Engineer: The target is a cell surface protein from the Terrabacteria group: MKRINYRLAVECFFLAAAPSVAACSSGGVTAADPGSLPVAEKHGSFAVDVEKPAATVGDADYVFVGKVESKVGTTYKDPVAIETENGTKEIADPYTDYKIKVLRNIKGELVSDRAIPVQKSGGVDKEQKYVVLYEDDVLPEVGSTYVFLAYAQEDGSLLVSGPNSSLEIEAGTEMELGKSKVVQAYGEAMKSQEKTDRTRFRSNFDAS

The starting minibinder is: MRRKKMYKLEVEVYDDDGLLEKEEEESDEDPDFTLAVLQALKLEDVADEYDDEDITIYFTIYDLDDDDKEVIEEYITIKR

In silico complex, binder last:
Amino acid sequence: MKRINYRLAVECFFLAAAPSVAACSSGGVTAADPGSLPVAEKHGSFAVDVEKPAATVGDADYVFVGKVESKVGTTYKDPVAIETENGTKEIADPYTDYKIKVLRNIKGELVSDRAIPVQKSGGVDKEQKYVVLYEDDVLPEVGSTYVFLAYAQEDGSLLVSGPNSSLEIEAGTEMELGKSKVVQAYGEAMKSQEKTDRTRFRSNFDAS
Amino acid sequence: MRRKKMYKLEVEVYDDDGLLEKEEEESDEDPDFTLAVLQALKLEDVADEYDDEDITIYFTIYDLDDDDKEVIEEYITIKR
């Protein structure tokens, strides 16, 4: 069943909506610089302790170091038409589409010989008035490197969503990756991960 | 269950100086769906009306059939 559940959608429920997202190829390229727009930050509850790496790694399907190569555009998922006093209004959550080069796998094994599509929850709203984000989340920047915590959606696409799911690092080489405290911490968290009991899917870009 | 539950929705808008708006509404719709719709509509209206200041919007949903127990407490901040 596909329902808009603000709290569940951050964790798992919006994963079930992904198969129908193929039609979201009509999502536009971001027209405005997100840095110039006001930020609408959503504050709510999360099913896992988002401050605990062992919990967030345990909930994720893939954890990897990635360099953002491009921002492809924004997809608006699960539109719902509602009738208002001023006519029909369509609401849909924004998702920002990226191409990301995997530099190192921490949990799971994603292909690293080419940039892969990764969808990030949040982005410029459909009317381009603000950027929508969850509390303590960020929109990854082209050219920057992050530790990403990702979910495989039912259609095999990758989703990065929520606080602490995109952790910026100052590393691009294997030597620099080995020295990164964030990479080390999440490597250790993989070993002590606290897996959640949910339906898991496999990425289309899984190399294992 | 055949019978739909009733909920009260409360929306409060604040700036740095205090409360700007408060609205209440009742609904028999699923509270998570209602929250998503209300957040989208209210965010747009508030962002347009208070376009030169930081805003906080509180959304609280009560279960009217369970001793007015809070089932949702969420908020959005708009930083300019």

Analyst: Every structure and outcome here is a computed prediction, with no laboratory measurement behind it.

Engineer: Do arginine, leucine and glutamine in place of binder Lys8, Glu25 and Asp45 reduce the predicted hold?

Analyst: No, it is about the same. The binder shifts, but these positions make no lasting target contact before or after. The starting sequence remains the working design.

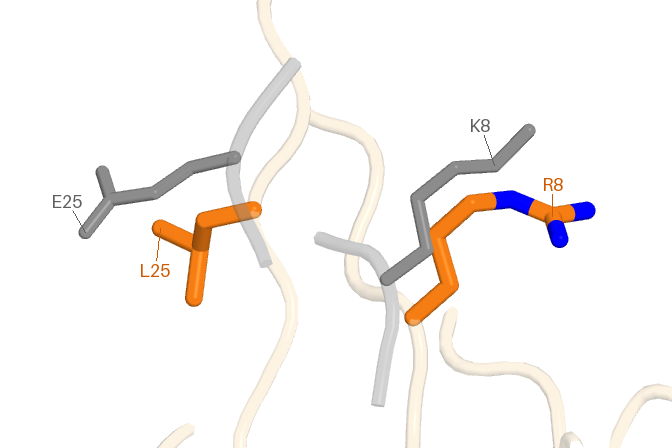
Arginine and leucine replace binder Lys8 and Glu25, with old side chains gray, new ones orange, and target residues, otherwise blue, too distant to draw. Here and below, any dashes link polar atoms that lie close in one sampled model; the text follows the consensus of the predictions, so the two can differ.

Engineer: Does histidine in place of binder Leu43 tighten the modelled grip?

Analyst: Seemingly not; it loosens sharply, so leucine stays. Leucine rests against target Ala40 and Tyr130, while histidine keeps only Tyr130. A polar ring probably suits this hydrophobic patch poorly, despite a new salt bridge from binder Lys79 to target Glu41.

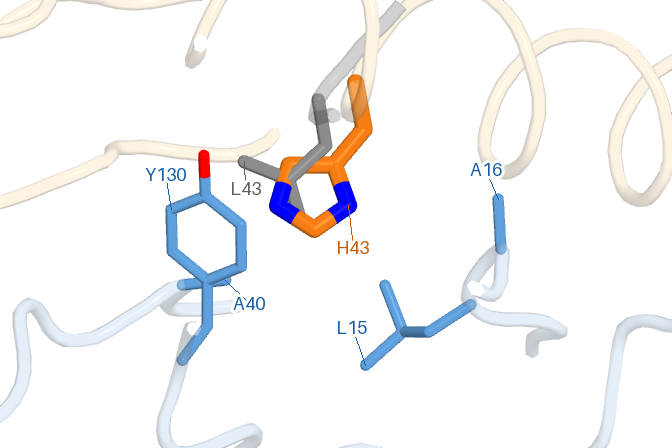
Histidine replaces binder Leu43 near target Ala40 and Tyr130.

Engineer: How is predicted binding affected by alanine, valine and leucine in place of binder Val71, Ile76 and Ile78?

Analyst: Hardly at all, so none is kept. Binder Val76 retains target Lys42 but loses target Ala40, which binder Leu78 now leans against, possibly compensating. Binder position 71 stays outside the interface.

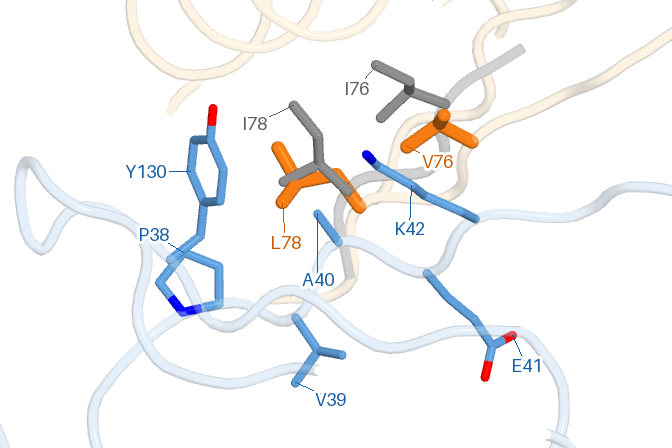
Valine and leucine replace binder Ile76 and Ile78 near target Pro38, Ala40 and Lys42.

Engineer: Predict how valine in place of binder Leu43 affects complex formation.

Analyst: It is predicted to be essentially unaffected, and leucine stays. Valine loses target Ala40 and keeps Tyr130, just as histidine does. That suggests histidine's penalty comes from its polarity or shape more than from the missing contact.

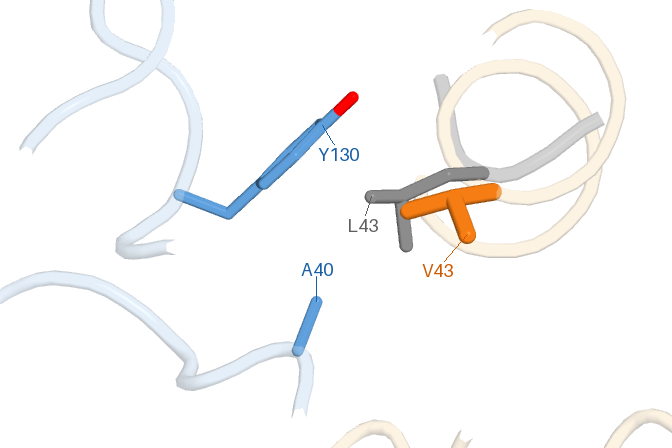
Valine replaces binder Leu43 near target Ala40 and Tyr130.

Engineer: Is predicted binding preserved with glutamine in place of binder Asp32 and lysines in place of Leu43 and Glu74?

Analyst: No, it falls greatly, and the mutations are dropped. The binder has no reliable placement. Lysine at the hydrophobic patch of target Ala40 and Tyr130 is a plausible cause, but the trial also reverses a charge beside target Gly44.

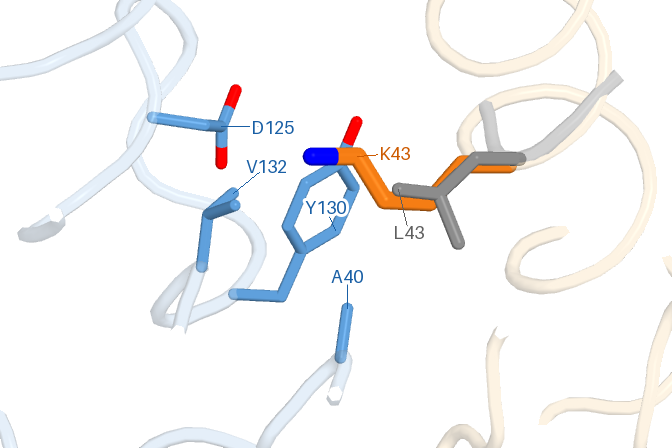
Lysine replaces binder Leu43, overlaid on the earlier pose near target Ala40, Tyr130 and Val132.

Engineer: Is predicted binding worse than the working design's with isoleucine, serine and aspartate in place of binder Leu41, Glu74 and Ile76?

Analyst: Yes, far worse, so all are discarded. The original residues touch target Ile82, Gly44, Ala40 and Lys42; the variant cannot be placed with confidence. Burying a charge where binder Ile76 sits could be costly, though this trial doesn't isolate that.

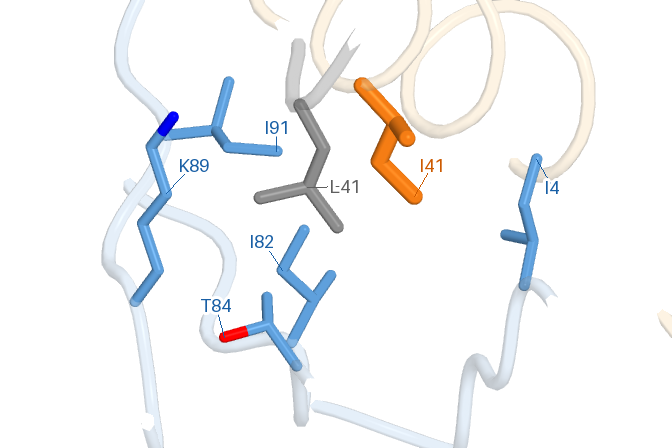
Isoleucine replaces binder Leu41 near target Ile82 and Ile91.

Engineer: Do phenylalanine, glutamate and tyrosine in place of binder Leu35, Asp48 and Thr77 reduce the predicted hold?

Analyst: Yes, it is reduced, and they aren't kept. Binder Asp48 forms a salt bridge with target Lys129 that the longer glutamate loses, which may explain the decline. Binder Tyr77 keeps the backbone hydrogen bond to target Glu41 and adds packing, while binder Phe35 has no steady partner.

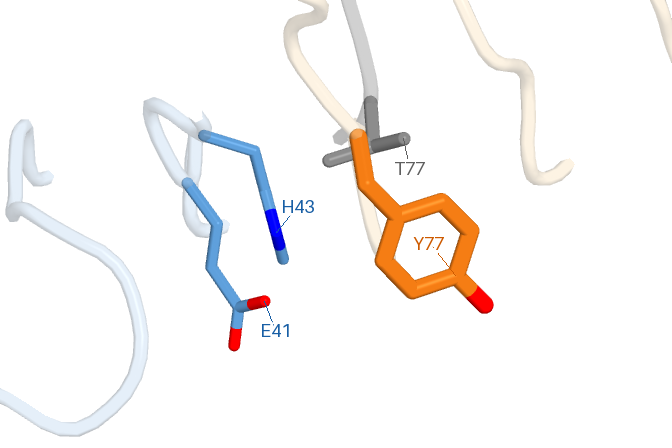
Tyrosine replaces binder Thr77 near target Glu41 and His43.

Engineer: Do isoleucine, leucine and tyrosine in place of binder Glu24, Glu26 and Arg80 tighten the modelled grip?

Analyst: Seemingly yes, and this becomes the working design. Tyrosine, like arginine, lies against target Pro38, and aromatic rings often suit proline. The other mutations sit off the interface. Target Tyr130 also gains hydrogen bonds to the backbone of binder Leu43 and Ala47, plus packing from binder Ile78. No single mutation can be credited.

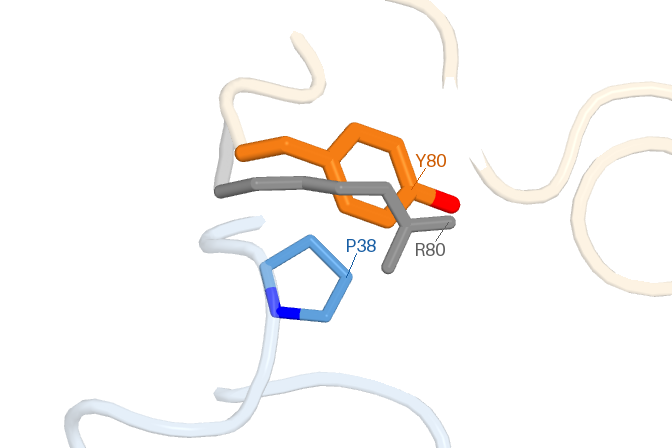
Tyrosine replaces binder Arg80 beside target Pro38.

Engineer: How is predicted binding affected by valine in place of binder Thr34?

Analyst: It isn't, really. Neither side chain engages the target consistently from this helix position, and threonine stays.

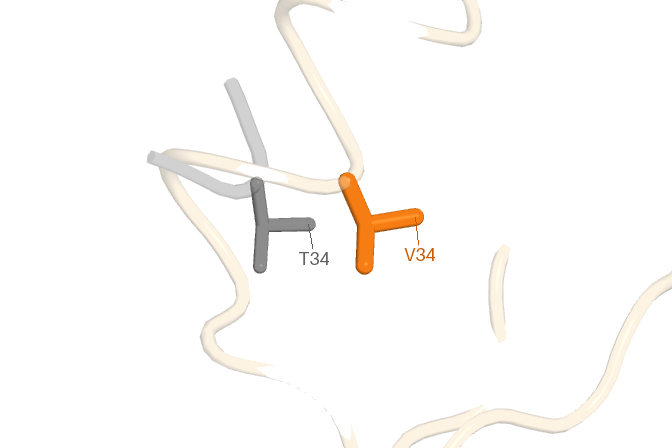
Valine replaces binder Thr34, with no target residue near enough to draw.

Engineer: Predict the outcome of valine, isoleucine and threonine in place of binder Thr34, Leu41 and Val46.

Analyst: Complex formation is predicted to be strongly disfavoured, so the working design stands. Binder Ile41 keeps target Ile82 but loses Tyr6, and binder Thr46 gives up a glancing contact with target Tyr130. These small losses hardly explain so large a drop, and the valine alone is neutral.

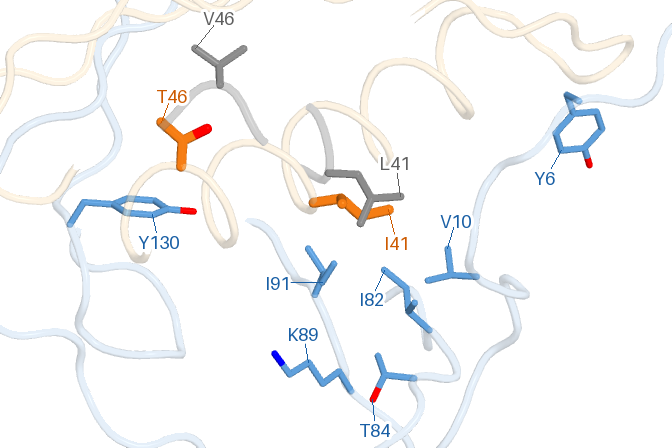
Isoleucine and threonine replace binder Leu41 and Val46 near target Tyr6, Ile82 and Tyr130.

Engineer: Is predicted binding preserved with phenylalanine, aspartate and glutamine in place of binder Glu29, Glu44 and Tyr75?

Analyst: No, it is greatly reduced, and none carries forward. Binder Gln75 keeps backbone pairing with target His43 but loses tyrosine's additional hydrogen bond. Binder Asp44 bridges to target Lys129 as well as Lys89, and binder Phe29 stays clear. The helix also loses its backbone hydrogen bonds to target Tyr130, so the damage may be spread across strand and helix.

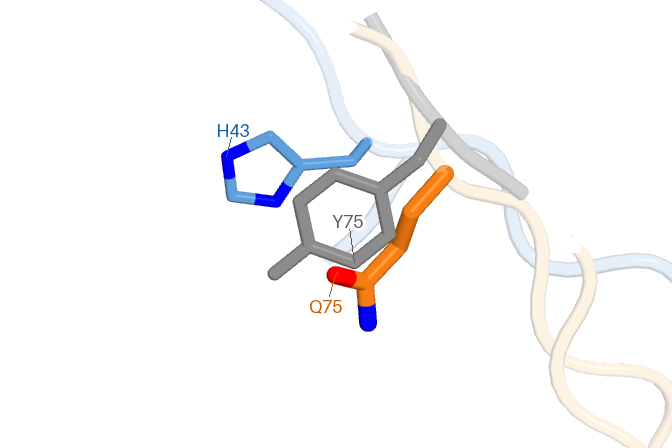
Glutamine replaces binder Tyr75 beside target His43.

Engineer: Is predicted binding worse with lysine in place of binder Ala40?

Analyst: No, it is better, and lysine joins the working design. Alanine reaches only target Ile91. Lysine extends across target Val80, Ile91 and Ala92 to form a salt bridge with Asp93. Its hydrocarbon stem and charged tip seem to match this surface, outweighing contacts lost elsewhere as the binder shifts.

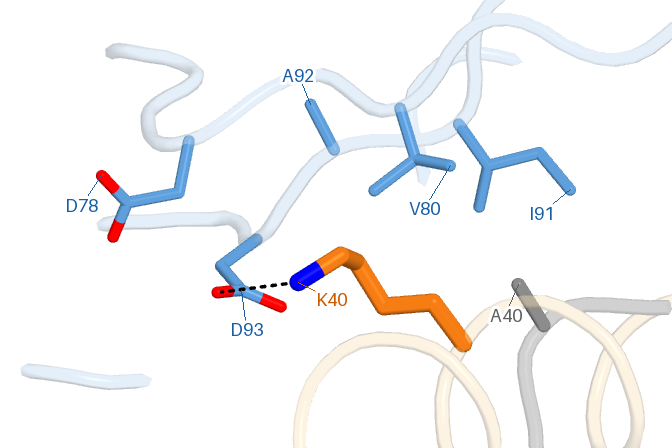
Lysine replaces binder Ala40 near target Val80, Ile91 and Asp93.

Engineer: Do leucine, valine and aspartate in place of binder Glu25, Ala47 and Glu73 reduce the predicted hold?

Analyst: No, it is about the same, so they are set aside. Valine rests on target Tyr130 as alanine does, aspartate loses only a faint touch on target Ser45, and leucine lies outside the interface.

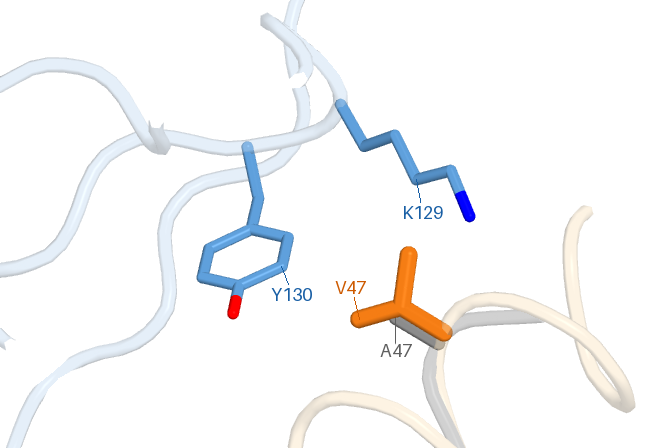
Valine replaces binder Ala47 near target Lys129 and Tyr130, with the old binder overlaid on the new pose.

Engineer: Do isoleucine, valine and aspartate in place of binder Leu41, Ala47 and Glu73 tighten the modelled grip?

Analyst: Seemingly yes, and all enter the working design. Comparison with the previous trial points toward binder Ile41, although position 25 differs too. Isoleucine meets target Val80 and Ile82 just as leucine does, so the contacts don't explain the gain. It also appears in earlier, much poorer variants, suggesting that its surroundings matter.

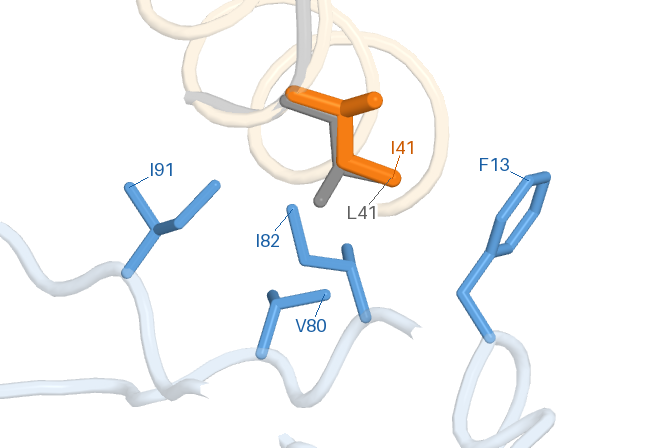
Isoleucine replaces binder Leu41 near target Val80 and Ile82, with the old binder overlaid on the new pose.

Engineer: How is predicted binding affected by lysine in place of binder Ile76?

Analyst: Very negatively, so isoleucine stays. It nestles against target Ala40 and Lys42, whereas the lysine variant finds no dependable pose. A positive charge probably disrupts that packing and may repel target Lys42. Valine's tolerance and aspartate's poor showing, both among other mutations, fit a hydrophobic preference here.

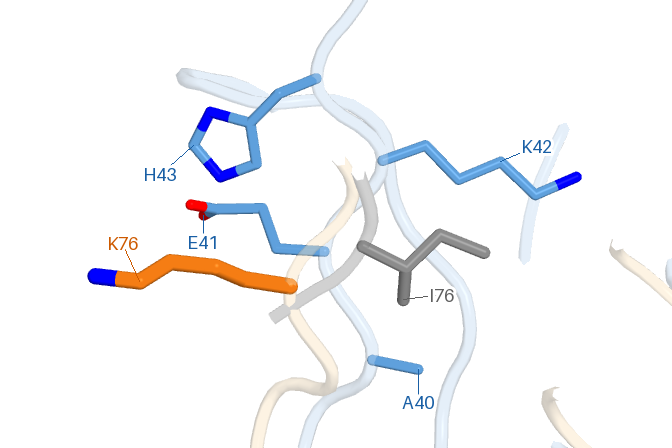
Lysine replaces binder Ile76, overlaid on the earlier pose near target Ala40 and Lys42.

Engineer: Predict the outcome of tyrosine, alanine and glycine in place of binder Phe33, Glu44 and Asp52.

Analyst: Complex formation is predicted to be favoured, and all are kept. Binder Glu44 bridges to target Lys89 and Lys129 but also sits near the target's acidic Asp125 and Glu127. Alanine touches only target Ile91. Relieving repulsion may outweigh losing the bridges, though the other mutations could contribute without steady contacts.

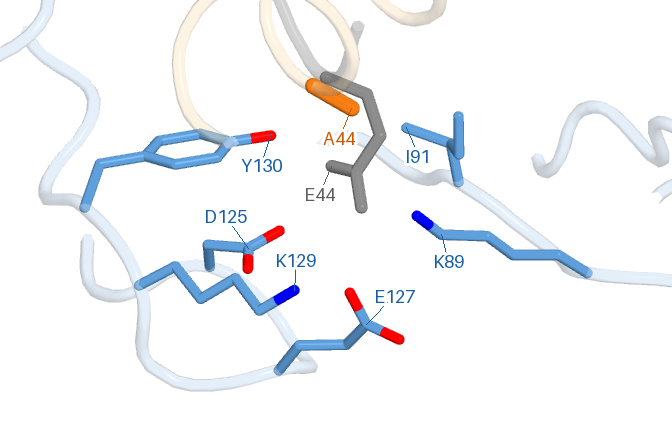
Alanine replaces binder Glu44 near target Lys89, Ile91, Asp125, Glu127 and Lys129.

Engineer: Which design is best overall?

Analyst: This last working design, with a confidently modelled interface and far better predicted binding than the start: MRRKKMYKLEVEVYDDDGLLEKEIELSDEDPDYTLAVLQKIKLADVVDEYDGEDITIYFTIYDLDDDDKEVIDEYITIKY

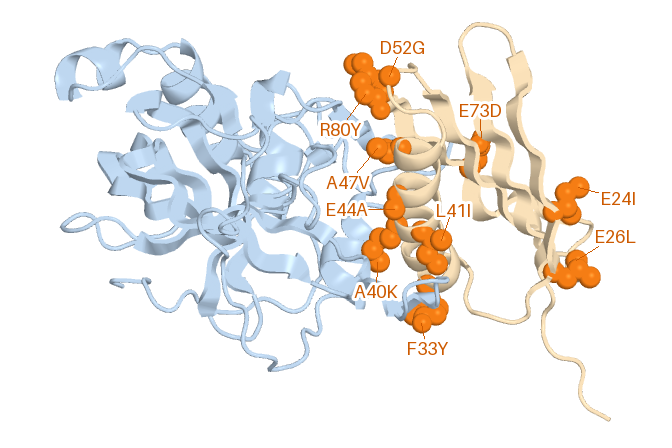
The final complex shows the target pale blue, the binder pale orange, and side chains changed from the start as orange spheres.

Engineer: What does this target want from a binder?

Analyst: The predictions favour a strand and helix working together. On the strand, binder Tyr75, Thr77 and Lys79 pair backbones with target His43, Glu41 and Val39. Binder Tyr75 adds another hydrogen bond, hydrophobic Ile76 covers target Ala40, and binder Tyr80 rests on target Pro38.

On the helix, they favour aliphatic side chains at binder positions 37 and 41 against the target's Val80 and Ile82 patch, and at binder 43 and 47 against target Tyr130. Binder Lys40 pairs with target Asp93, and binder Asp48 with target Lys89 and Lys129, while a small neutral residue appears to suit binder position 44.

They argue against charge at binder position 76 and histidine at 43. More tentatively, because other mutations accompany them, they disfavour lysine at binder position 43, glutamate at 48 and glutamine at 75.